Mutating a nanobody against archaeal ribosomal protein uS9

The target is uS9, a protein of the small ribosomal subunit in archaea. The site is a mostly helical surface mixing hydrophobic and charged side chains.

Target sequence: MVIETSGARKTAVARATIREGKGRIRINGVPIEIYQPELAKLKMMEPVMLAGDKISKIDISVNMRGGGVIGQAEAARTAISRALVDFFKDQDLEKTFKEYDRALLVNDVRKKLPKKPGGTGARKKKQKSYR

Starting nanobody, numbered sequentially rather than by an antibody scheme: QVQLQESGGGLVQAGGSLRLSCTTSGRTSGLRILSWFRQAPGEEREFVGAILVKVDVTDYADSVKGRFTISRDNAKNTFYLQMNSLKTEDTAVYYCAAMEVDRANGFEFYVYWGQGTQVTVSS

At the start, the binder's CDR3 and framework cover target L39 and L42, CDR2 lies against target M49 and L50, and CDR1 reaches target Y100 and D101. All structures and mutation effects here are computed, not measured. Each step mutates the binder's running best and is compared with it.

Problem 1. Would you keep the F107D variant, in CDR3, or drop it?

Solution. Keep it; predicted binding improves. The phenylalanine only grazes target R9, and the aspartate gains no target partner, sitting near the binder's own like-charged D108. The pose shifts: binder F47, A50 and W113 gain target K41, M49 and E38 respectively, while binder F37 and F47 leave target L42, and binder L52 leaves target E46. The benefit may come from this repositioning.

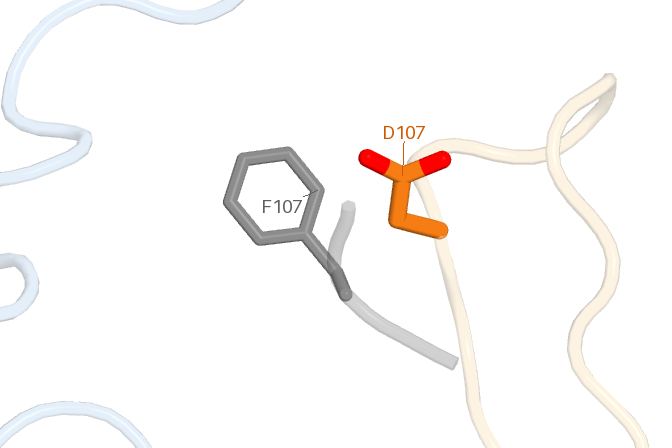
F107D with the old binder overlaid on the new pose, the old side chain gray and the new orange; target residues, elsewhere blue, are too distant to appear. Only one of the repeated predictions is pictured each time, with dashes for its possible hydrogen bonds; some don't hold up in repeat predictions, and the text doesn't count them.

Problem 2. Is predicted binding lower or higher after V57N, in CDR2?

Solution. Much higher, and the mutation joins the running best. Valine rests against target M49, whereas asparagine hydrogen-bonds to that residue's backbone. Binder D59 also gains target M45, and binder M99 gains target E46. A polar side chain plausibly suits this accessible stretch of backbone better than a branched hydrocarbon.

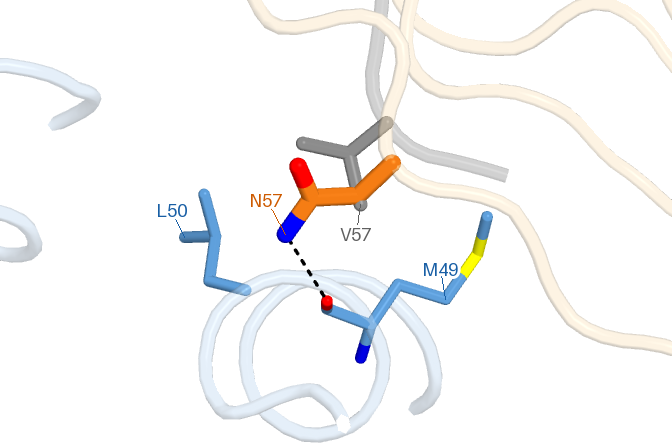
V57N beside target M49 and L50.

Problem 3. Will M99L, in CDR3, let the binder engage the target more strongly?

Solution. No, far less strongly in the prediction, so methionine stays. It spans target L39, L42, K43 and E46, while leucine retains only L39. Both are hydrophobic, so methionine's longer, flexible chain probably makes the difference.

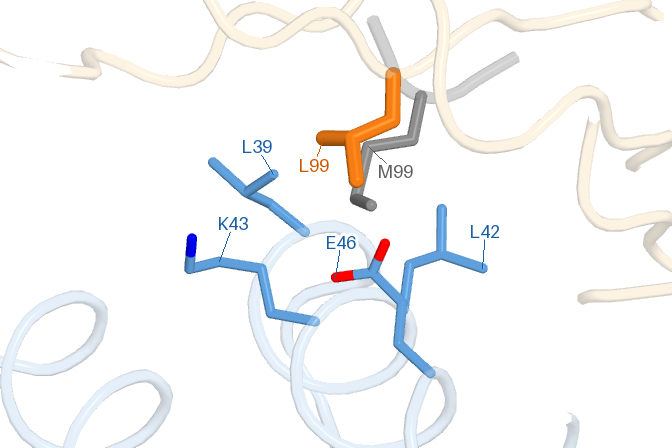
M99L with target L39, L42, K43 and E46.

Problem 4. Can you tell whether F109I, in CDR3, compromises binding?

Solution. Yes, predicted binding is badly compromised, and the mutation is dropped. Isoleucine keeps the contact with target K43 and adds target I70, but the pose moves. Binder R32 loses its hydrogen bond to target Y100, and binder A50 and D59 lose target M49 and M45 respectively, although binder F47 regains target L42. The aromatic ring may help hold the wider interface in place.

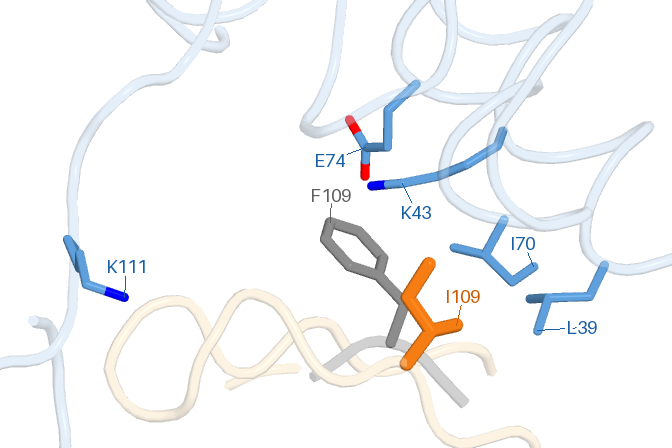
F109I with target L39, K43, I70, E74 and K111.

Problem 5. Would T58W, in CDR2, be a step backward for this binder?

Solution. Yes, predicted binding worsens sharply, so threonine stays. It only brushes target M49, and with tryptophan the binder cannot be placed reliably. Excess bulk is a possible cause, but there are no dependable contacts to show it.

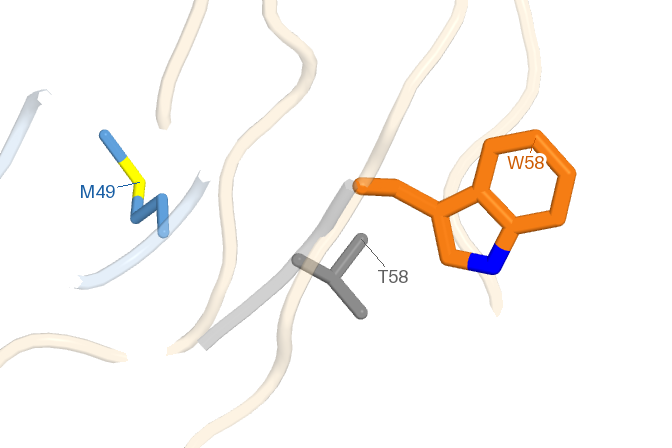
T58W near target M49.

Problem 6. Would you keep or drop V111L, in CDR3?

Solution. Keep it; predicted binding improves greatly. Valine reaches only target L39, while leucine lies against target E38, L39 and L42. Binder F37 also recovers target L42. The extra carbon seems to let the side chain cover this hydrophobic patch more fully.

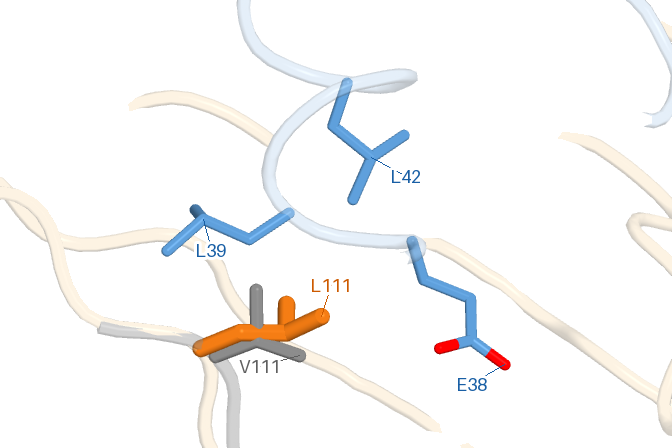
V111L with target E38, L39 and L42.

Problem 7. Is predicted binding lower or higher after V101D, in CDR3?

Solution. Neither; it is essentially the same, and the running best stands. Neither residue holds a consistent contact with the target, which probably explains why a charge is tolerated. Contacts change elsewhere, with binder L52 gaining target Y100 and binder M99 losing target E46, among others, to no net effect.

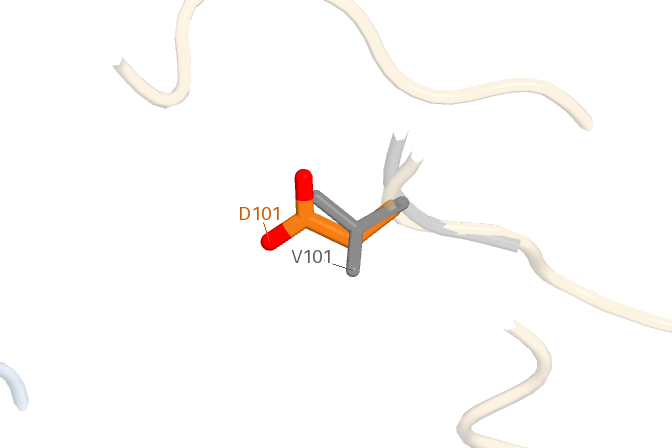
V101D with the old binder overlaid on the new pose and no target residue near enough to draw.

Problem 8. Will L52I, in CDR2, let the binder engage the target more strongly?

Solution. No, about as strongly by prediction, so leucine stays. Both isomers touch target M49 and L50. Isoleucine also reaches target Y100, but that added contact brings no evident benefit.

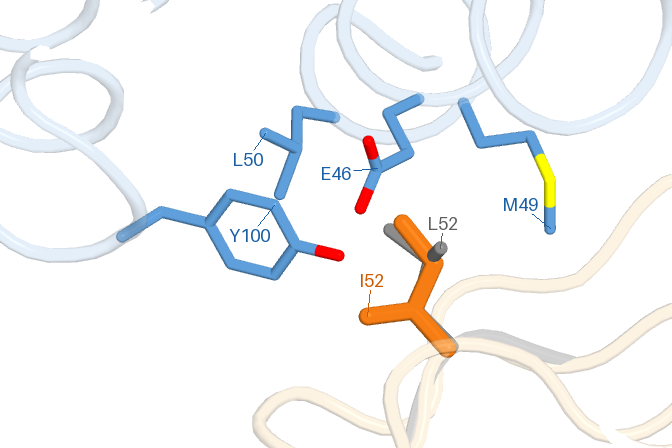
L52I with target E46, M49, L50 and Y100.

Problem 9. Does I51M, in CDR2, compromise binding?

Solution. No, predicted binding is intact, though no better, and the running best is unchanged. Either side chain merely skims target M49, suggesting little direct role in the interface. The neighboring binder L52 picks up target E46.

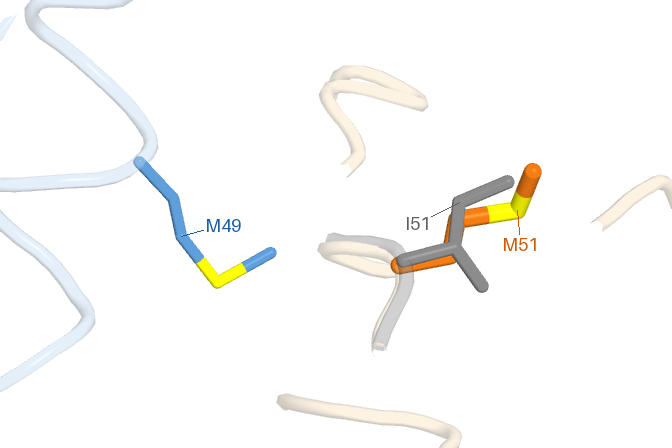
I51M near target M49.

Problem 10. Would Y110F, in CDR3, be a step backward?

Solution. No, the prediction is more like standing still, and tyrosine stays. With or without its hydroxyl, the ring hardly meets target L39, so that group appears dispensable.

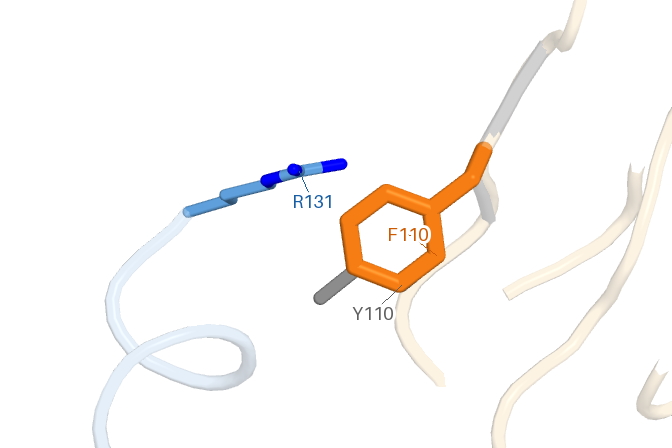
Y110F with target R131, the old binder overlaid on the new pose.

Problem 11. Would you keep the L52S variant, in CDR2, or drop it?

Solution. Either way; predicted binding doesn't shift, and the running best retains leucine. Serine keeps target M49 but loses target L50, which binder V55 now covers. Among other changes, binder I33 gains target M49 as binder D59 loses it. Neighbors may be compensating for the smaller side chain.

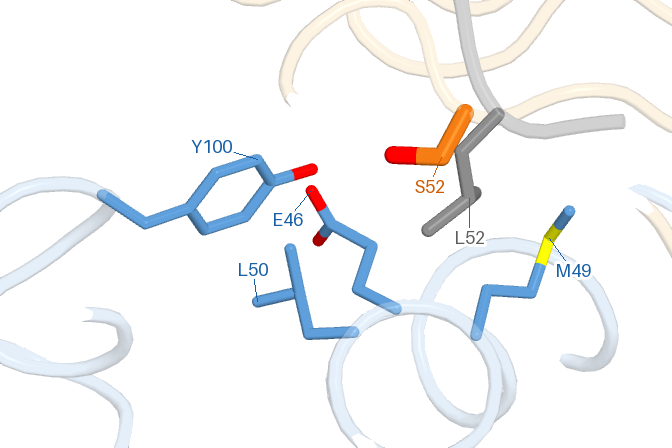
L52S with target E46, M49, L50 and Y100.

Problem 12. Is predicted binding lower or higher after L111D, in CDR3?

Solution. Much lower, so leucine stays. Aspartate keeps target L39 but gives up target E38 and L42. The pose shifts, separating binder A50 from target M49 and binder W113 from target E38. A short, negative side chain is probably a poor match for leucines bordered by a glutamate.

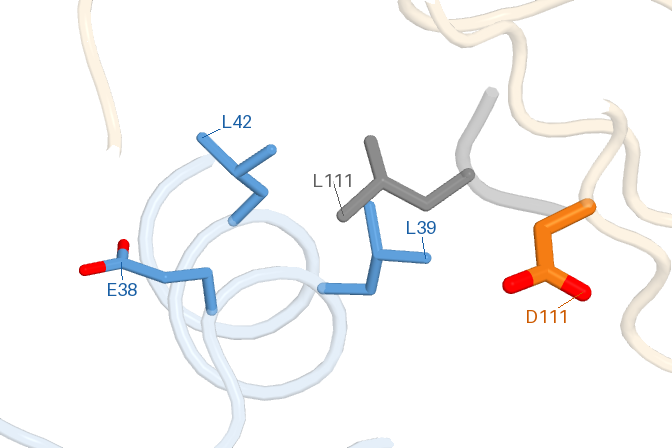
L111D with target E38, L39 and L42.

Problem 13. Will N57Q, in CDR2, let the binder engage the target more strongly?

Solution. No, it is expected to engage about as strongly, and asparagine stays. Glutamine loses the backbone hydrogen bond to target M49 and only grazes target M49, L50 and G52, while binder K54 gains a hydrogen bond to the backbone of target E99. Asparagine's bond is thus not essential. The new bond may compensate, or the earlier gain may owe more to replacing valine with a polar residue.

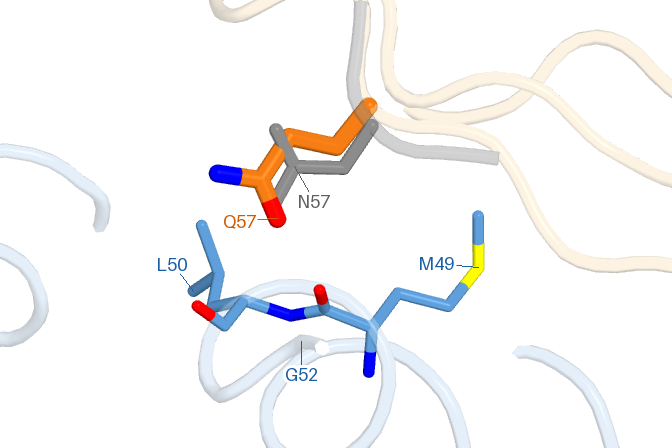
N57Q with target M49, L50 and G52.

Problem 14. Can you tell whether F109Y, in CDR3, compromises binding?

Solution. Predicted binding is intact and about equal, so phenylalanine stays. Both rings rest against target K43. Together with the isoleucine result, this suggests that the ring matters and an added hydroxyl is tolerated.

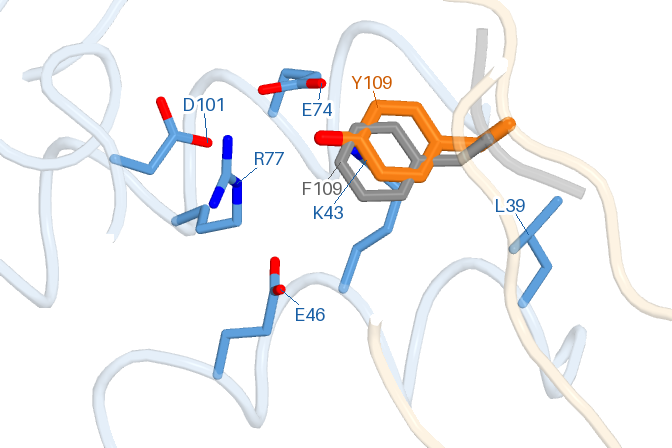
F109Y with target L39, K43, E46, E74, R77 and D101.

Problem 15. Would M99D, in CDR3, be a step backward for this binder?

Solution. Yes, predicted binding worsens, and methionine stays. Aspartate keeps target L39 and forms a salt bridge with target K43, but loses the packing against target L42, K43 and E46. Binder R32 also ends up near the like-charged target K43. The salt bridge may explain why aspartate costs less than leucine, yet it apparently cannot replace methionine's reach.

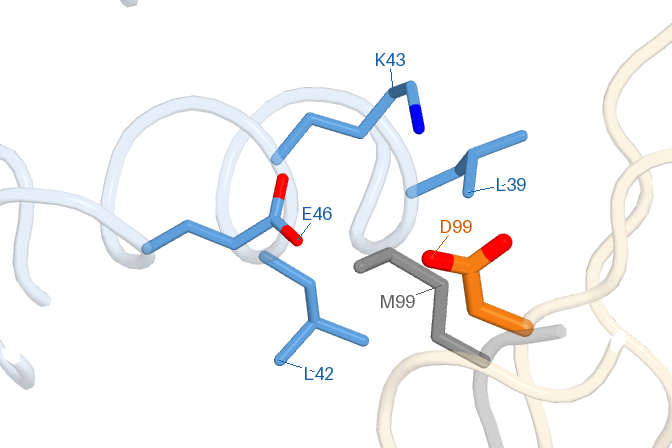
M99D with target L39, L42, K43 and E46.

The best design overall is F107D/V57N/V111L, with a confidently modelled interface and far better predicted binding than the start: QVQLQESGGGLVQAGGSLRLSCTTSGRTSGLRILSWFRQAPGEEREFVGAILVKVDNTDYADSVKGRFTISRDNAKNTFYLQMNSLKTEDTAVYYCAAMEVDRANGDEFYLYWGQGTQVTVSS

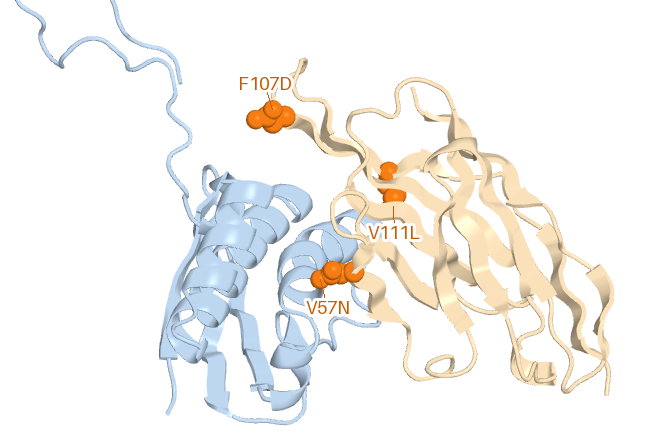
The final complex, target pale blue and binder pale orange, with side chains that differ from the start as orange spheres.

The predictions favor a binder that covers target L39 and L42 with hydrophobic side chains of sufficient reach: methionine at binder position 99 and leucine at 111. They also favor an aromatic ring at binder 109 against target K43, a polar amide at binder 57 beside target M49, and aspartate over phenylalanine at binder 107. In the final model, salt bridges flank this core, from binder R32 to target E46 and D101 and from binder R45 to target E38, though neither arginine is tested.

Binder positions 51, 52, 101 and 110 accept the mutations tried without predicted gain. The predictions argue against shortening binder 99, putting aspartate at 99 or 111, replacing the ring at 109 with a branched chain, and placing tryptophan at 58.